Side-chain changes in a nanobody designed against a bacterial DUF4406 domain-containing protein

Target, a bacterial DUF4406 domain-containing protein: MRVLDKLVYICHQYGGEDENKKRVTNLVKNLVQAYPNYCFLSPIHATGFFYHDISYERGMEHCLTLLDLCDEMWLFGNKSMSKGCMIEKDYCERYKIPVVDRGEYIE

Starting nanobody binder, numbered sequentially along the chain: QVQLQESGGGLVQPGGSLRLSCAASGSSISDYAMGWYRQPPGKQREWVATIFSKGLPFYADSVKGRFAISRDNAKNTVYLQMNDLKPEDTAVYYCNANRTGRESWGQGTQVTVSS

All structures and binding effects described here are inferred by computation, and none is measured.

1. Changing binder asparagine 98 to aspartate is predicted to improve binding. Asn98, in CDR3, has no stable contact with the target, and Asp98 only grazes target Tyr56. The change adds a negative charge while nearly preserving shape, so the benefit may be electrostatic, but so marginal a contact does not explain it. This variant becomes the parent sequence, on which subsequent changes are made.

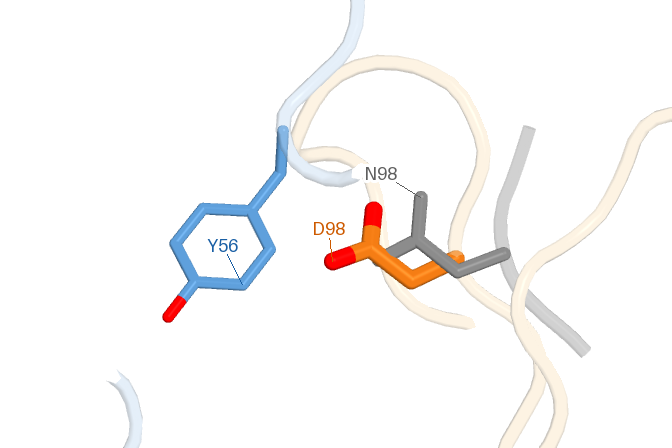
Asparagine 98 to aspartate near target Tyr56, with the old side chain gray, the new one orange and the target blue. Only one of the repeated predictions is pictured each time, with dashes for its possible hydrogen bonds; the text follows the consensus of the predictions, so the two can differ.

2. The predicted affinity of the phenylalanine 52 to tyrosine variant falls far behind that of the parent sequence. Binder Phe52, in CDR2, lies against target Glu57, Met60 and Glu61. Tyr52 hydrogen bonds to Glu57 but leaves Met60. Binder Asp98 gains contacts with target Ser55 and Glu57, while binder Ser53 and Tyr59 lose their hydrogen bonds to target Glu57 and Asp90, respectively. Accommodating the hydroxyl appears to shift the wider interface, and Phe52 is kept.

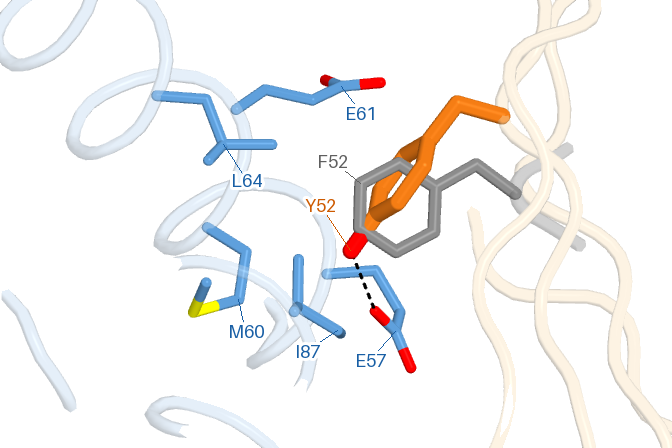
Phenylalanine 52 to tyrosine, with target Glu57, Met60 and Glu61.

3. With phenylalanine 58 changed to arginine, the binder is expected to bind far less strongly than the parent sequence. Binder Phe58, also in CDR2, rests on a helical, hydrophobic patch formed by target Leu64, Ile87 and Tyr91. The variant has no reliably modelled complex, so its contacts are unknown. A charged group is probably costly to bury on this patch, and the change is dropped.

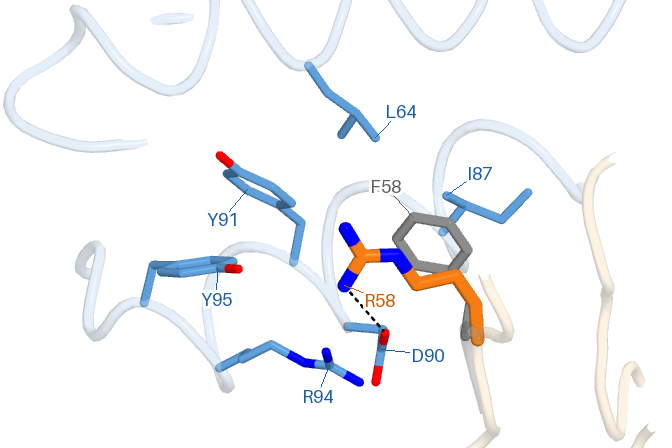
Phenylalanine 58 to arginine, with target Leu64, Ile87 and Tyr91.

4. Changing phenylalanine 52 to valine is predicted to make binding much weaker. The variant cannot be placed on the target with confidence. Valine is hydrophobic but short and branched, and it probably cannot span the surface that the ring covers on target Glu57, Met60 and Glu61. The parent sequence stands.

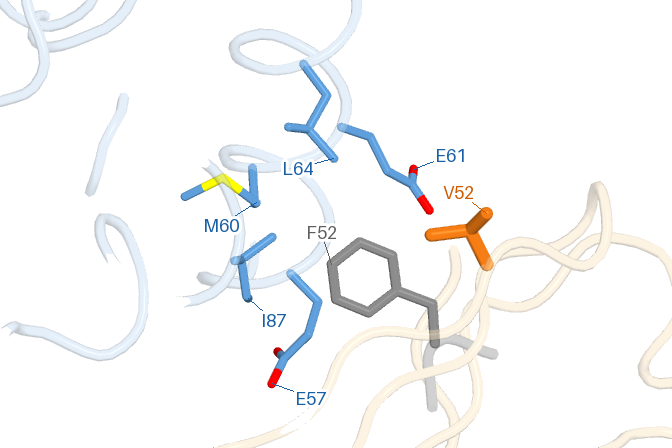
Phenylalanine 52 to valine, beside target Glu57, Met60 and Glu61.

5. In the model, changing phenylalanine 52 to asparagine leaves the binder far less able to hold the target. No dependable bound arrangement emerges. A small polar amide is likely a poor partner for target Met60 and the aliphatic stems of the neighbouring glutamates, which offer nonpolar surface despite their charged tips. Phe52 stays.

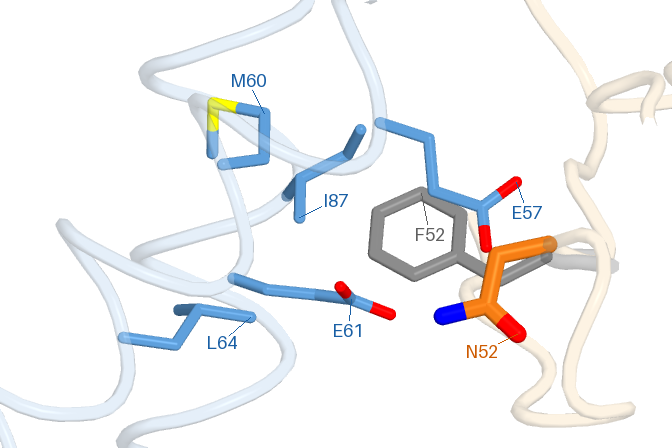
Phenylalanine 52 to asparagine, overlaid on the earlier design's pose, with target Glu57, Met60 and Glu61.

6. Within the binder, the phenylalanine 58 to leucine change sharply decreases predicted affinity and is not retained. Leucine preserves the nonpolar character that suits target Leu64, Ile87 and Tyr91, yet the binding geometry becomes uncertain. This suggests that the patch needs the size and flat shape of the ring as well as its hydrophobicity.

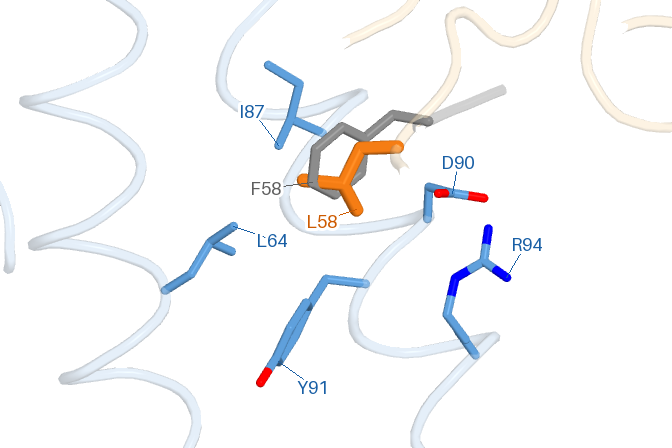
Phenylalanine 58 to leucine, beside target Leu64, Ile87 and Tyr91.

7. For phenylalanine 52 to lysine, serine 53 to arginine and phenylalanine 58 to tyrosine together, the prediction is much worse binding. In the parent sequence, both rings lie against target helices, and binder Ser53 hydrogen bonds to target Glu57 through its backbone and side chain. The variant yields no trustworthy complex. Any of these CDR2 changes could be responsible, and none is kept.

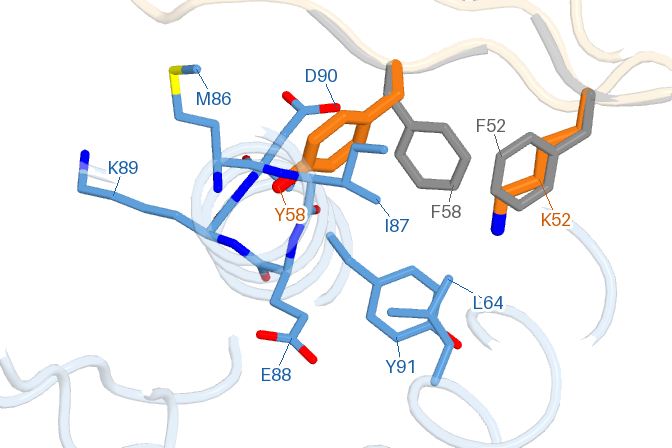
Phenylalanine 58 to tyrosine and phenylalanine 52 to lysine, overlaid on the earlier design's pose, with target Leu64, Ile87 and Tyr91.

8. Set against the parent sequence, the aspartate 98 to valine variant comes out behind in computed affinity. The faint contact with target Tyr56 disappears, although binder Thr50 gains a hydrogen bond to target Lys83 and binder Thr100 gains one to the backbone of target Ser55. These contacts do not account for the decline. Aspartate, which stays, outperforms both asparagine and valine, suggesting that its charge is useful.

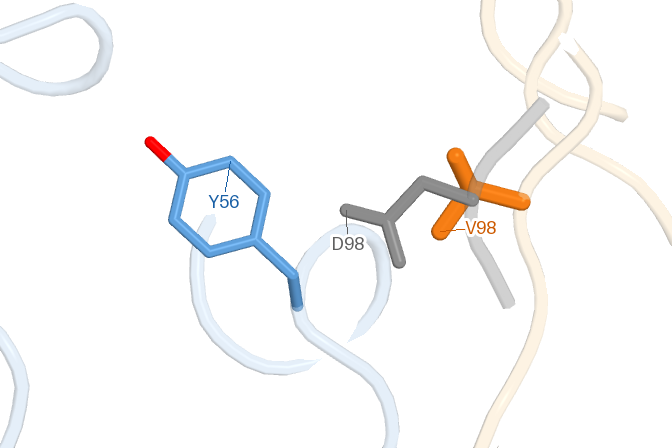
Aspartate 98 to valine, near target Tyr56.

9. The binder carrying phenylalanine 58 to threonine is expected to hold the target far more weakly than the parent sequence does. Its position on the target is unresolved. Threonine is small and partly polar, and would presumably leave much of target Leu64, Ile87 and Tyr91 uncovered. The change is discarded.

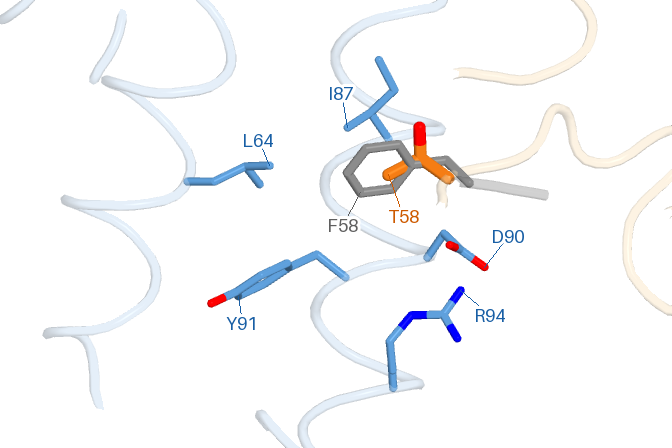
Phenylalanine 58 to threonine, with target Leu64, Ile87 and Tyr91.

10. Combining alanine 33 to tyrosine, phenylalanine 58 to tryptophan and tyrosine 59 to phenylalanine is predicted to weaken binding greatly. In the parent sequence, Ala33 of CDR1 just brushes target Glu57, Phe58 covers the hydrophobic patch, and the Tyr59 backbone hydrogen bonds to target Asp90. No reliable complex is obtained. The larger side chains at positions 33 and 58 may crowd the interface, but the effects cannot be separated, and all three changes are dropped.

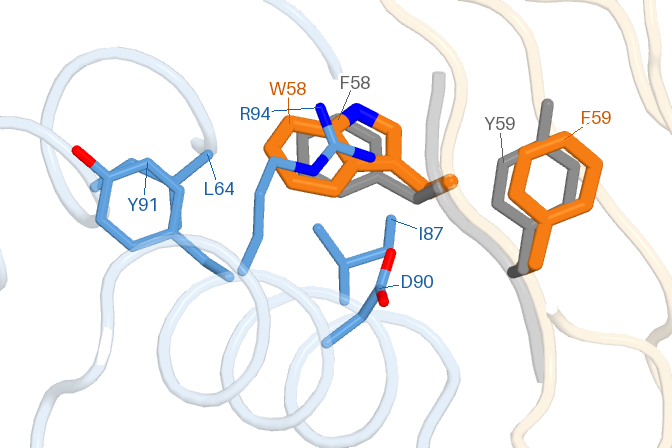
Phenylalanine 58 to tryptophan and tyrosine 59 to phenylalanine, with target Leu64, Ile87, Asp90 and Tyr91.

11. Changing phenylalanine 52 to histidine renders the binder's modelled grip on the target much weaker, with no well-defined binding mode. Histidine keeps a flat ring, but a smaller and more polar one. Taken with tyrosine, valine and asparagine, it suggests that the surface around target Met60 selects for both the shape and the nonpolarity of phenylalanine, which is retained.

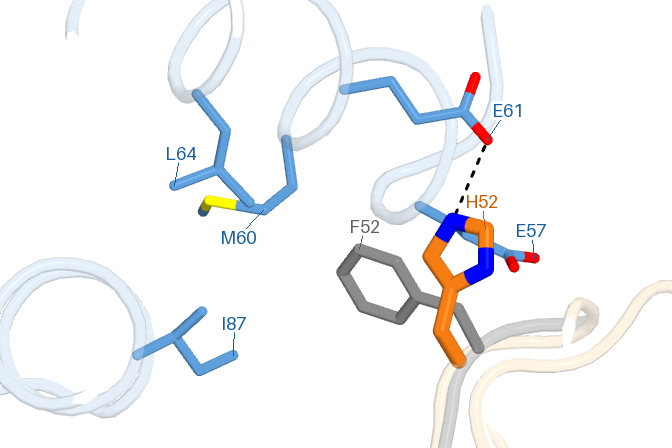
Phenylalanine 52 to histidine, with target Glu57, Met60 and Glu61.

12. The glycine 101 to tryptophan change increases the binder's predicted affinity. Gly101, in CDR3, makes no lasting contact with the target. Trp101 settles against target Tyr51, Ser55 and Tyr56 and hydrogen bonds to the backbone of target Ile54, a loop residue. An indole offers both a broad aromatic face and a hydrogen-bond donor, which plausibly suits a site that combines tyrosines with accessible backbone. This variant becomes the parent sequence.

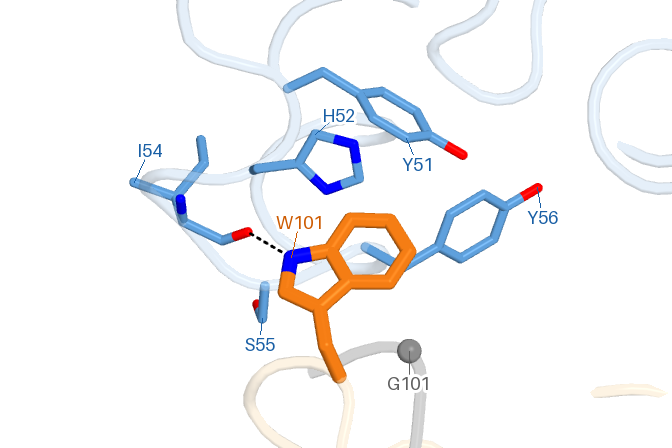
Glycine 101 to tryptophan, with target Tyr51, Ile54, Ser55 and Tyr56.

13. For serine 53 to tyrosine, the computed outcome is far worse binding. Binder Ser53 engages target Glu57 through both its backbone and its hydroxyl, whereas the variant cannot be reliably positioned. Tyrosine carries its hydroxyl much farther from the backbone, on a bulky ring, and probably cannot reproduce this close geometry. Ser53 is kept.

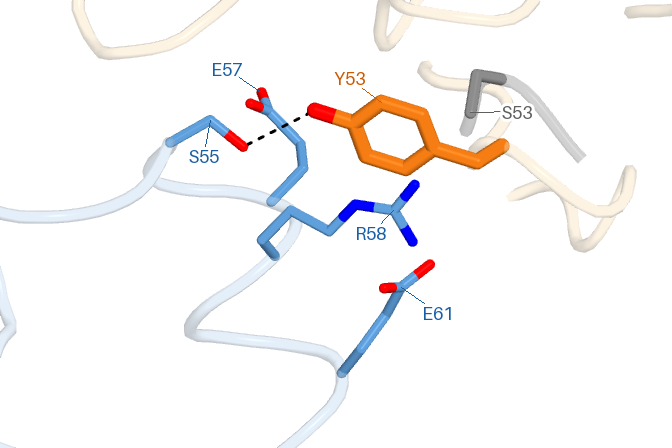
Serine 53 to tyrosine, with target Ser55, Glu57, Arg58 and Glu61.

14. The variant with phenylalanine 52 to tryptophan, serine 53 to alanine and leucine 56 to tyrosine trails the parent sequence by a wide margin in predicted affinity. Binder Trp52 keeps the contacts of Phe52 and also reaches target Leu64. Binder Ala53 retains the backbone hydrogen bond to target Glu57 but loses the side-chain one. Binder Tyr56 gives up the light contacts that leucine makes with target Tyr91, Arg94 and Tyr95. The missing serine hydroxyl is a plausible cause, though not an isolated one, and the parent sequence stands.

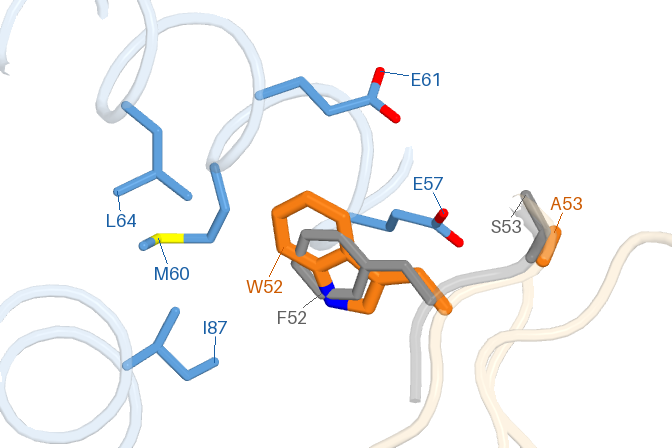
Phenylalanine 52 to tryptophan and serine 53 to alanine, with target Glu57, Met60, Glu61 and Leu64.

15. With phenylalanine 58 changed to arginine, now alongside Trp101, the binder is expected to bind far less tightly than the parent sequence. Again no credible complex forms in the model. The added CDR3 contacts apparently cannot compensate for removing the ring from target Leu64, Ile87 and Tyr91, and Phe58 remains.

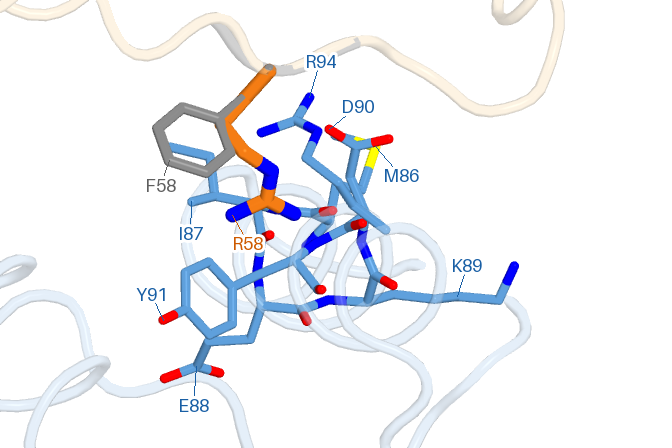
Phenylalanine 58 to arginine, overlaid on the earlier design's pose, with target Ile87, Asp90 and Tyr91.

16. Combining alanine 33 to glutamate, lysine 54 to arginine and proline 57 to tyrosine is predicted to make binding tighter. Binder position 33 exchanges packing against target Glu57 for a salt bridge with target Lys83. In CDR2, Arg54 preserves the lysine's salt bridge with target Glu61, although it approaches the like charge of target Arg58. Binder Tyr57 keeps the backbone hydrogen bond to target Arg94 and now also rests against that residue. The new charge pair and the added packing may both help, but no single change can be credited. All three enter the parent sequence.

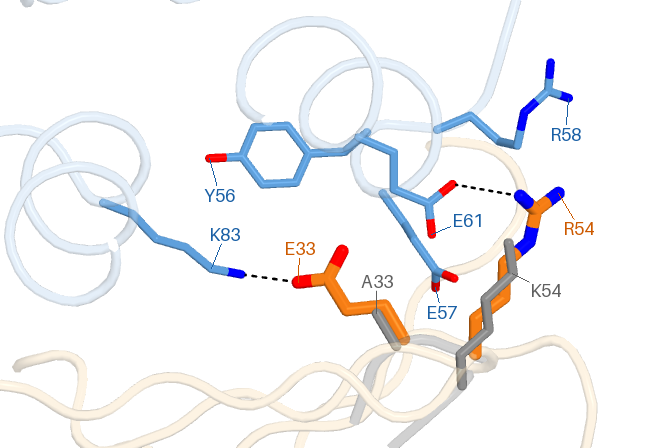
Lysine 54 to arginine and alanine 33 to glutamate, with target Glu57, Arg58, Glu61 and Lys83.

17. Changing arginine 54 to leucine leaves the binder with a much weaker predicted hold on the target. Leu54 removes the like-charge approach to target Arg58, but it also loses the salt bridge and only skims target Glu57 and Glu61. A positive charge beside these acidic residues appears to be worth more than the repulsion costs. Arg54 is retained.

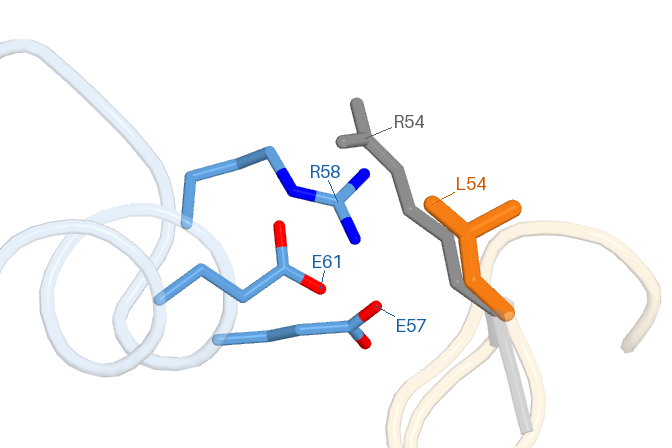
Arginine 54 to leucine, with target Glu57, Arg58 and Glu61.

18. The phenylalanine 58 to aspartate change greatly decreases the binder's computed affinity and is not adopted. The bound structure is too uncertain to assign contacts. A short, strongly hydrated carboxylate is probably unable to cover target Leu64, Ile87 and Tyr91, and it may also be repelled by nearby target Asp90.

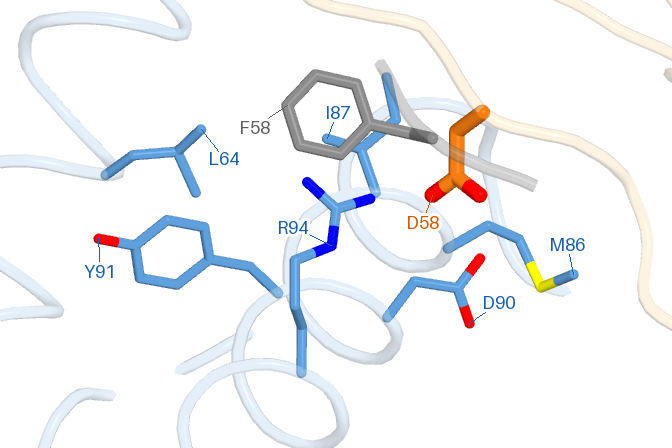
Phenylalanine 58 to aspartate, with target Leu64, Ile87, Asp90 and Tyr91.

The best design overall is variant 16, which differs from the starting binder by Glu33, Arg54, Tyr57, Asp98 and Trp101. Its interface is modelled with confidence, and it is predicted to bind far better than the start.

Final binder sequence: QVQLQESGGGLVQPGGSLRLSCAASGSSISDYEMGWYRQPPGKQREWVATIFSRGLYFYADSVKGRFAISRDNAKNTVYLQMNDLKPEDTAVYYCNADRTWRESWGQGTQVTVSS

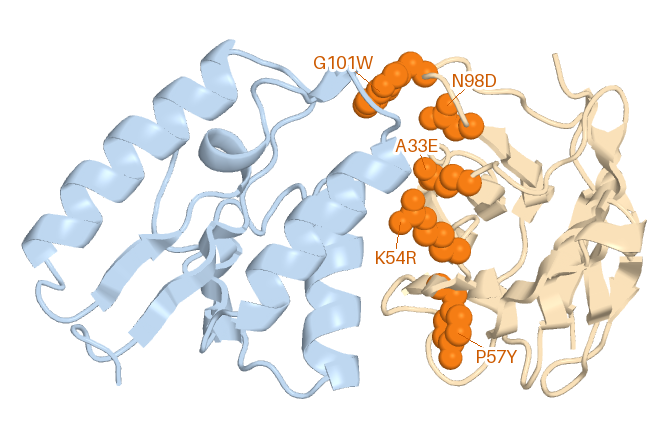
The whole final complex, with the target pale blue, the binder pale orange and the side chains that differ from the start as orange spheres.

For this target, the predictions favor a binder anchored by two CDR2 phenylalanines: Phe52 against target Glu57, Met60 and Glu61, and Phe58 against target Leu64, Ile87 and Tyr91. Between them, position 53 is best served by serine, whose small side chain hydrogen bonds to target Glu57. Position 54 calls for a positive charge facing target Glu61, which either lysine or arginine supplies. In CDR3, tryptophan at 101 extends the final interface over target Tyr51, His52, Ser55 and Tyr56 and bonds to the Ile54 backbone. Aspartate is preferred at binder position 98 for reasons the contacts leave open.

Around this core, the favored design pairs binder Glu33 with target Lys83 and binder Tyr57 with target Arg94, although these changes are supported only as a group with Arg54. The backbone of binder Tyr59 bonds to target Asp90. The framework adds contacts that no variant tests: binder Trp47 covers target Lys83, Met86 and Ile87, binder Tyr37 hydrogen bonds to Lys83, and salt bridges join binder Asp61 to target Lys89 and binder Lys64 to target Asp90 and Glu93.

The predictions disfavor smaller, more polar or charged replacements for the two phenylalanines, including changes as conservative as tyrosine at 52 or leucine at 58. Tryptophan at either site appears only in combinations, which also fare poorly. A bulky residue at 53 and loss of the charge at 54 are likewise to be avoided. The predicted gains come from preserving this CDR2 core and adding complementary side chains around it.